# A nanobody against a helical face of 5-carboxymethyl-2-hydroxymuconate isomerase

An arginine stands out among the alanines, threonines and glutamates of a helical surface on the target, bacterial 5-carboxymethyl-2-hydroxymuconate isomerase. In the starting design, a nanobody gathers aromatic side chains around it. All structures and outcomes here come from a model that predicts structure, and real binding may differ.

Target sequence: MPHLTIEYSANLPHYPEAETLTALNATLCAHPQVQDEADLKTRFIVADSFEIGTAPANRAFVHAQLRLLAGRTPEAKTELAGRIAAVLRERTPRPQGVMVQLSVEIVDMDRPSYVKERL

Starting nanobody: EVQLVESGGGLVQPGRSLTLSCAASGFTISDYFMTWYRQAPGKQRELVAFIFGEDTFYADSVKGRFTISRDNAKNSIYLQMNSLRPEDTALYYCAALDINPSRSGRIEQYWGQGTQVTVSS

Here is the predicted structure of the unmutated complex.
């Protein structure tokens, strides 16, 4: 049921996506709040078309959104976000002269309307 | 053989300090996600702090009072616990998580046996 999406701006070169996806799944699946490791679905999305602010500055972003069924405490969500941020901080490319912004958020999904099946 | 050995626990009065140590053998901690957990009697295990690379994180209940650190030369992590309270009484565990898939092809987490911290008058 967890969905982790990492979006980053295309001006970040050579993002080590495969290694990063594996590291994120490892740290999240070790967390007590993740019951079934096979339910964790983690993916990258590259923003080919993006803009950051209005100034003529060399800027990039990486933003992670972890979607979970509602019911976790604020403390549990803060820990999960901290784990994601720690992995992304280590793995995100930092090209010379580029200001890179990292953000992570946890989003509650609506339990009554969530559908999951194995086909 | 991988081992994590915690030490430094004991009985202390409220308001005092302790330093916990976790010594690792069989692997190099610098590449691991290192965590302190604690478990009080009758309660679920909870995170206290973690360290990975230059990043640290603290549970709200200990933020400002506890500090996690790493000494790569001693292959150890530490938990400096200041201004201890009775509610900090617990068995404290060190854990190490290998998040590098090329090491074994499997995700492995290792645990110590724990060191008891008791805070009472």

Numbering is sequential along each chain and follows no antibody scheme. The target's arginine, Arg83, lies against binder Phe33 and Phe50 and forms a hydrogen bond with binder Tyr37. Each round makes changes to the parent, the best nanobody so far, within its binding loops CDR1, CDR2 and CDR3.

## CDR3 and the target's Thr22 to Ala30 stretch

Round 1 puts glutamate in place of Ile99, which rests on target Ala23 and Ala26. The variant is predicted to bind worse. The model cannot place it reliably, perhaps because alanine methyl groups offer a carboxylate nothing in return for the water it sheds.

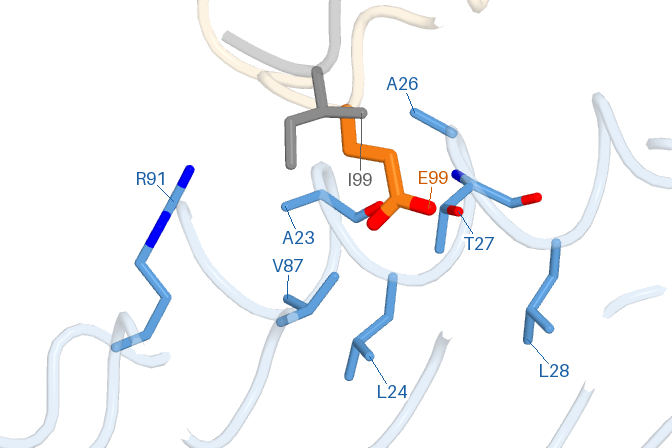
Glutamate (orange) in place of Ile99 (gray), overlaid on the parent's pose, with target residues including Ala23, Ala26 and Thr27 in blue. The close-ups each come from a single predicted structure, whose polar contacts are dashed; the discussion ignores those that don't recur across predictions.

In round 2, phenylalanine stands in place of Ile107, which contacts target Ala26. The change is predicted to be neutral, and the parent stays. The ring keeps that contact and also reaches target Thr22, so added contact need not bring a gain.

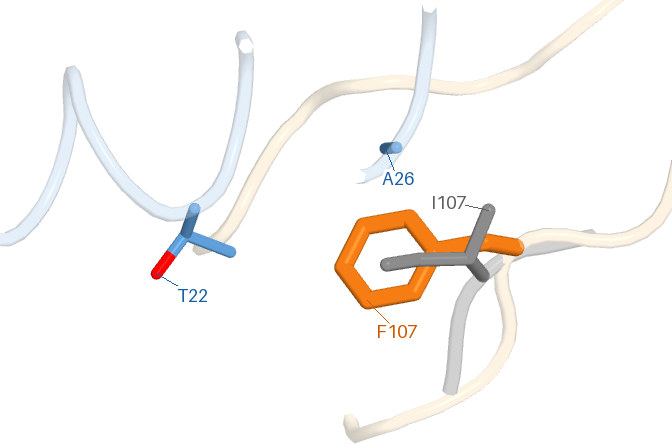
Phenylalanine in place of Ile107, with target Thr22 and Ala26.

Round 3 introduces asparagine in place of Leu97, which lies against target Thr27 and Ala30. The modelled interface deteriorates, and no dependable arrangement of the complex emerges. Asparagine is close to leucine in size, so its polarity is the likelier cause.

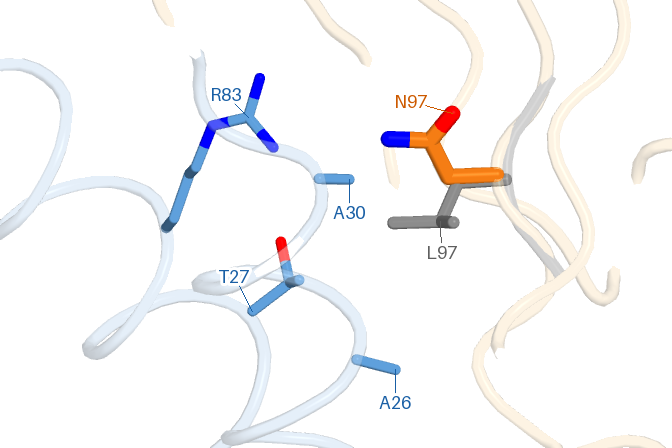
Asparagine in place of Leu97, overlaid on the parent's pose near target Ala26, Thr27, Ala30 and Arg83.

## CDR2 and its neighbouring loops

Round 4 combines glutamine in place of Phe50 with leucine in place of Phe57, both in CDR2. Phe50 covers target Gly82, Arg83 and Ala86, while Phe57 covers target Thr78, Glu79 and Gly82. The pair ranks lower, and its placement is uncertain. Flat rings probably suit the helix surface left open by glycine, although the two changes cannot be judged separately.

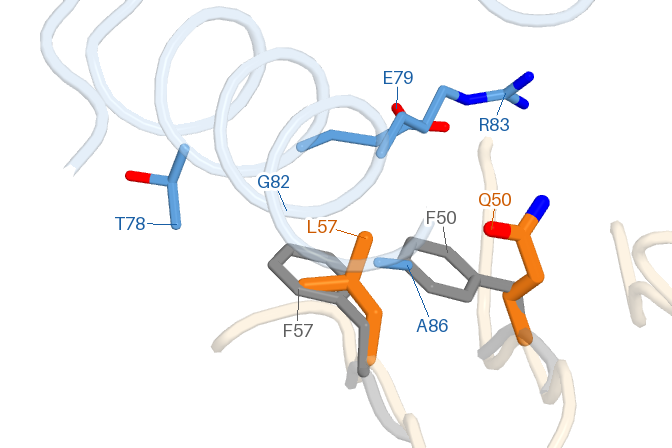
Glutamine in place of Phe50 and leucine in place of Phe57, overlaid on the parent's pose along target Thr78, Glu79, Gly82, Arg83 and Ala86.

Round 5 has tyrosine in place of Phe33, the CDR1 residue against target Arg83, and tryptophan in place of Phe52, the CDR2 residue on target Ala86, Val87 and Glu90. The predicted effect is negative, with no trustworthy contacts to examine. Both side chains grow, and either could crowd the interface.

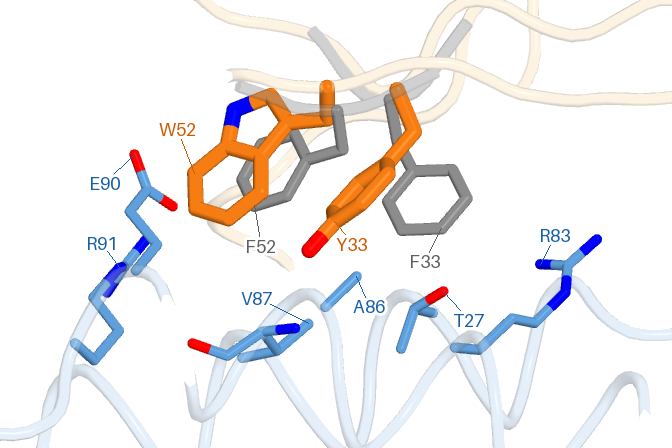
Tyrosine in place of Phe33 and tryptophan in place of Phe52, overlaid on the parent's pose near target Thr27, Arg83, Ala86, Val87 and Glu90.

Round 6 tests valine in place of Phe52 alone, at the same patch of target Ala86, Val87 and Glu90. This is predicted to be deleterious, and the model does not settle on a complex. Valine is nonpolar but may be too short to cover the patch.

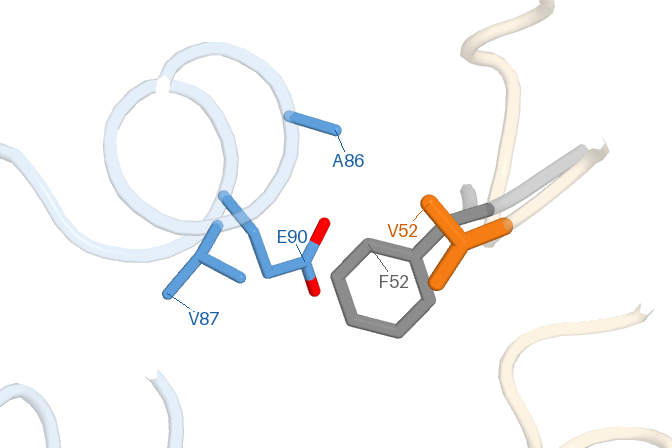
Valine in place of Phe52, with target Ala86, Val87 and Glu90.

In round 7, serine in place of Phe52 at that patch accompanies tyrosine in place of Ile107, the CDR3 contact with target Ala26. The variant ranks lower and cannot be positioned with confidence. Since position 107 tolerates a ring in round 2, lost nonpolar bulk at position 52 is the more plausible cause, though it is not isolated.

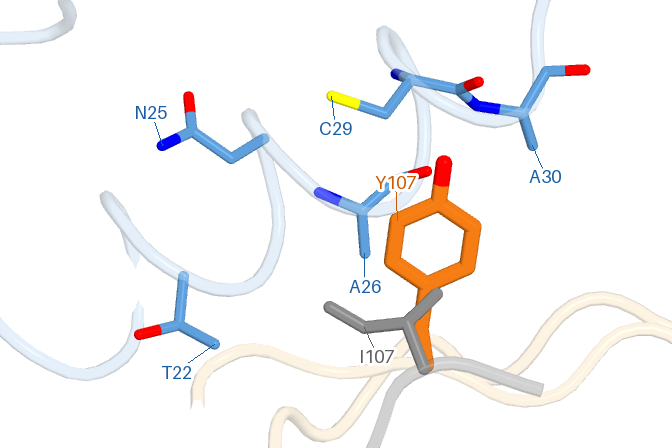
Tyrosine in place of Ile107, overlaid on the parent's pose near target Thr22, Ala26 and Cys29.

Round 8 pairs leucine in place of Phe52, again facing target Ala86, Val87 and Glu90, with arginine in place of Asn100, a CDR3 residue without a consistent target contact. The modelled interface improves, and both changes pass into the new parent.

Leu52 keeps the ring's partners, while Arg100 only grazes target Thr22. Elsewhere, binder Phe33 gains target Thr27, binder Ile107 shifts from target Ala26 to Cys29, and binder Asp55 comes near the similarly charged target Glu90. Leucine may offer more reach than valine with less bulk than a ring, but neither change can be credited alone.

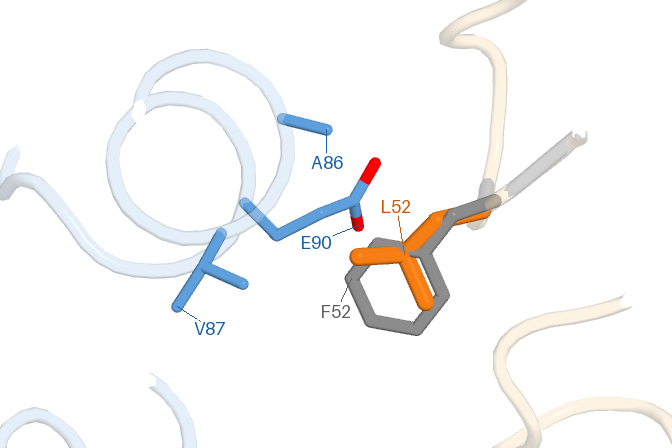
Leucine in place of Phe52, with target Ala86, Val87 and Glu90.

## CDR1 and the surroundings of target Arg83

Round 9 brings leucine in place of Phe33, which now touches target Thr27 and Arg83, and lysine in place of Ser102, a CDR3 residue that brushes target Thr22. The variant is predicted to bind far worse. Its geometry is unresolved, and either the loss of a ring beside the arginine or the added charge could contribute.

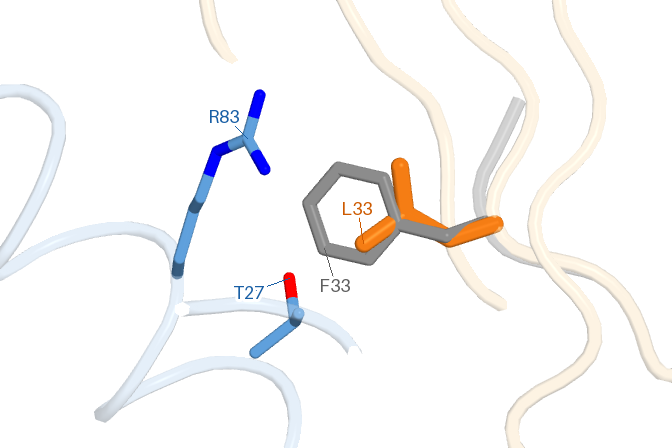
Leucine in place of Phe33, with target Thr27 and Arg83.

Round 10 puts glutamate in place of both Phe33 and Asp55. The former meets target Thr27 and Arg83; the latter, in CDR2, touches target Ala86 and forms a salt bridge with target Arg89, close to Glu90. The predicted effect is strongly negative, and no reliable complex results. A charge at position 33 probably cannot make up for the ring's packing, even beside an arginine, though the longer acid at position 55 may share the blame.

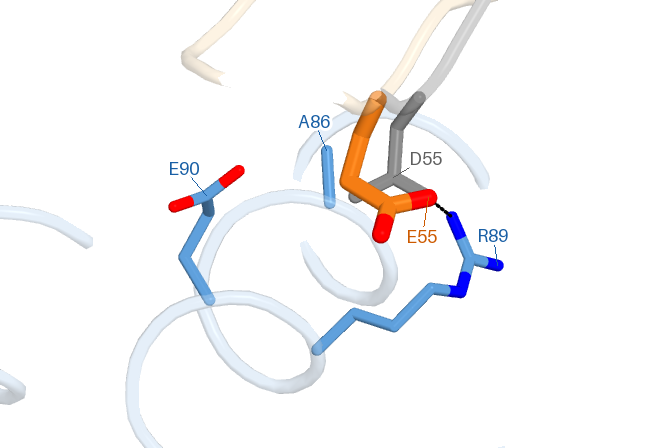
Glutamate in place of Asp55, with target Ala86, Arg89 and Glu90.

In round 11, proline in place of Phe33 is the only change, again opposite target Thr27 and Arg83. The design ranks far lower, with its position on the target in doubt. Proline removes the aromatic face and may also distort the CDR1 backbone.

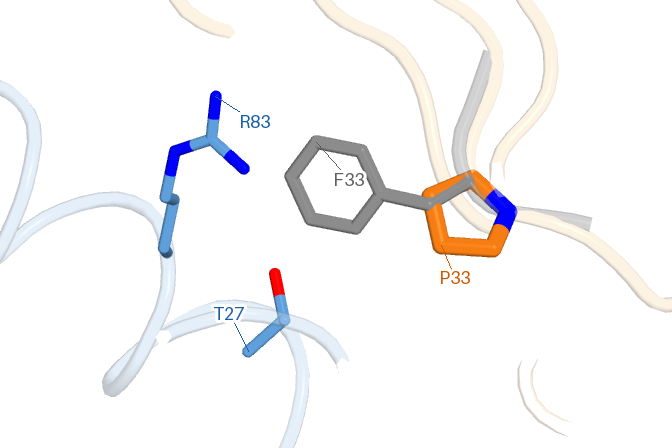
Proline in place of Phe33, overlaid on the parent's pose beside target Thr27 and Arg83.

Round 12 sets arginine in place of Phe57, which lies over target Thr78, Glu79 and Gly82. The modelled interface deteriorates sharply, leaving no clear arrangement. Despite the nearby glutamate, a flexible charged chain seems a poor substitute for a ring on this surface.

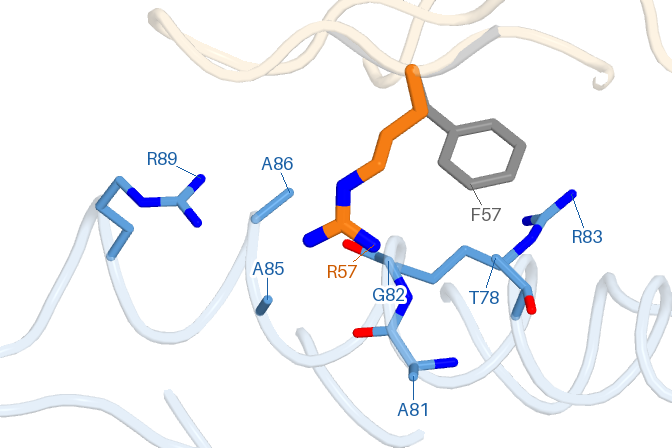
Arginine in place of Phe57, overlaid on the parent's pose near target Thr78, Gly82, Arg83, Ala86 and Arg89.

## Loop contacts across both target helices

Round 13 tests leucine in place of Ile99, the CDR3 residue on target Ala23 and Ala26. The change is predicted to be beneficial and is carried forward. Leu99 keeps both alanines and adds target Thr27, which binder Phe33 gives up. Moving the branch point away from the backbone probably lets an equally nonpolar side chain fit these small residues more closely.

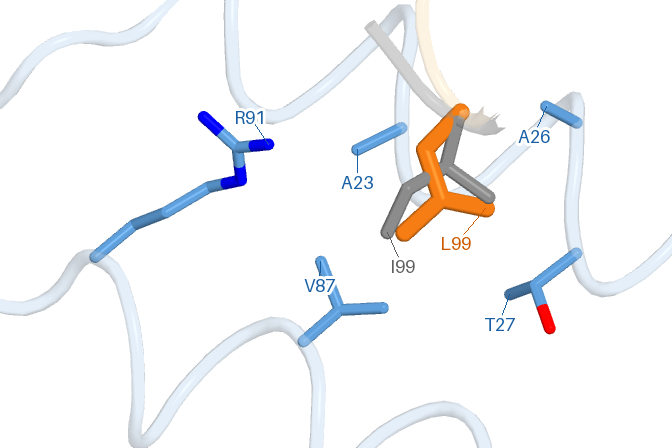
Leucine in place of Ile99, with target Ala23, Ala26, Thr27, Val87 and Arg91.

Round 14 introduces tryptophan in place of Phe33, which in this parent rests on target Arg83. Predicted binding is far worse, and the model finds no convincing placement. Aromatic character alone appears insufficient, perhaps because the larger ring system does not fit.

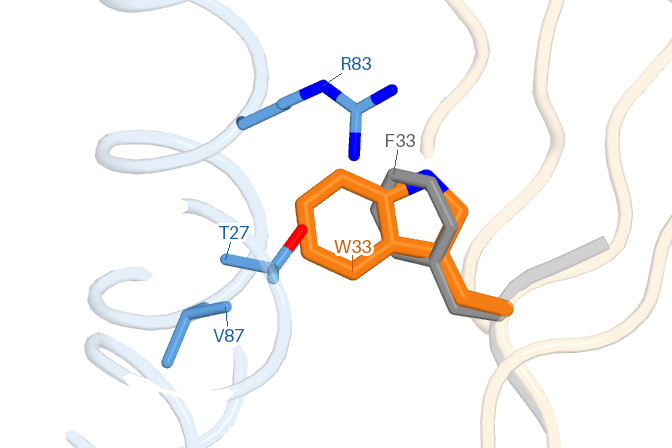
Tryptophan in place of Phe33, overlaid on the parent's pose near target Thr27, Arg83 and Val87.

Round 15 has serine in place of Asp55, which touches target Ala86, pairs with the charge of target Arg89 and sits near target Glu90. The variant ranks higher and becomes the parent. Ser55 still lies against Ala86 and Arg89, with a hydrogen bond replacing the salt bridge. Relief of the repulsion from Glu90 plausibly outweighs the lost ion pair.

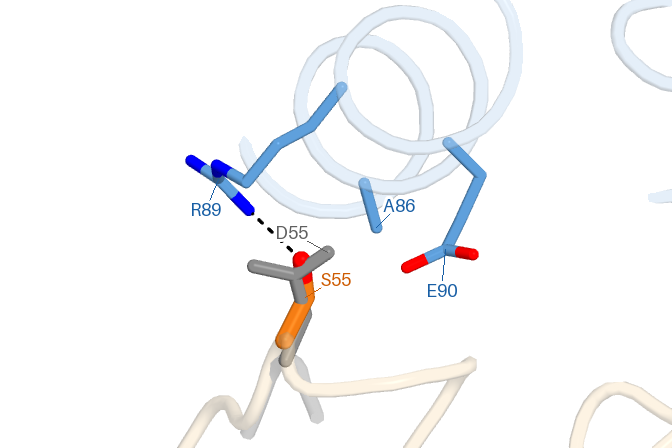
Serine in place of Asp55, with target Ala86, Arg89 and Glu90.

Round 16 puts valine in place of Phe33, still the neighbour of target Arg83. The change is predicted to be strongly deleterious. Val33 makes no lasting contact with the target, and binder framework residue Leu47 loses target Glu79. Valine seems too short to reach the arginine, and the disturbance appears to spread.

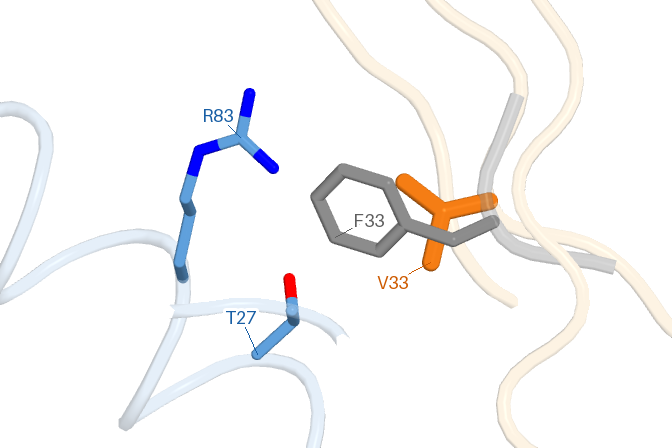
Valine in place of Phe33, with target Thr27 and Arg83.

## The interface as a whole

The best design is that of round 15, with leucine in place of Phe52, serine in place of Asp55, leucine in place of Ile99 and arginine in place of Asn100. It ranks far higher than the start, and its interface is predicted with moderate confidence. In this model, binder Glu54 makes a backbone hydrogen bond to target Glu90, and binder Leu99 touches target Ala23 and Thr27 but no longer Ala26.

Best design: EVQLVESGGGLVQPGRSLTLSCAASGFTISDYFMTWYRQAPGKQRELVAFILGESTFYADSVKGRFTISRDNAKNSIYLQMNSLRPEDTALYYCAALDLRPSRSGRIEQYWGQGTQVTVSS

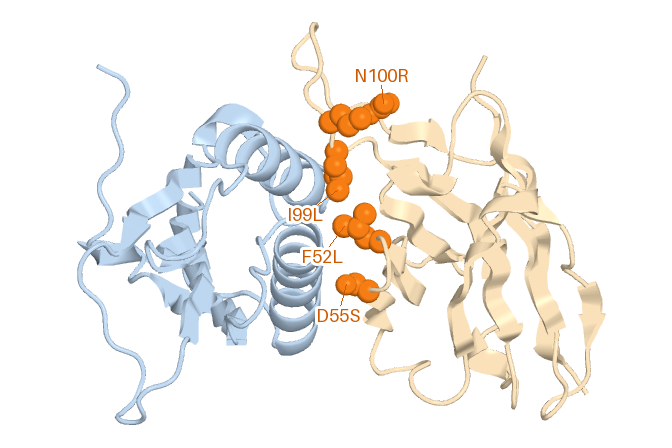
The whole complex, with the target pale blue, the binder pale orange and the side chains that differ from the start as orange spheres.

The predictions favor a binder that lays phenylalanines over the target helix around Gly82 and Arg83. Binder position 33 has the strongest evidence, since proline, valine and tryptophan each rank far lower as single changes. Phenylalanine is also preferred to arginine at position 57, while the case for Phe50 rests on its contacts and a paired change.

Around this centre, the predictions favor medium-sized nonpolar side chains: leucine at binder positions 97 and 99 against the target's alanines and Thr27, and leucine at position 52, tested only alongside Arg100. At position 55, where target Arg89 and Glu90 present opposite charges side by side, a small neutral hydrogen-bonding residue is preferred to aspartate. The changes to avoid are charge at binder positions 57 and 99, a polar side chain at 97, a short one at 52, and any of the tested departures from phenylalanine at 33.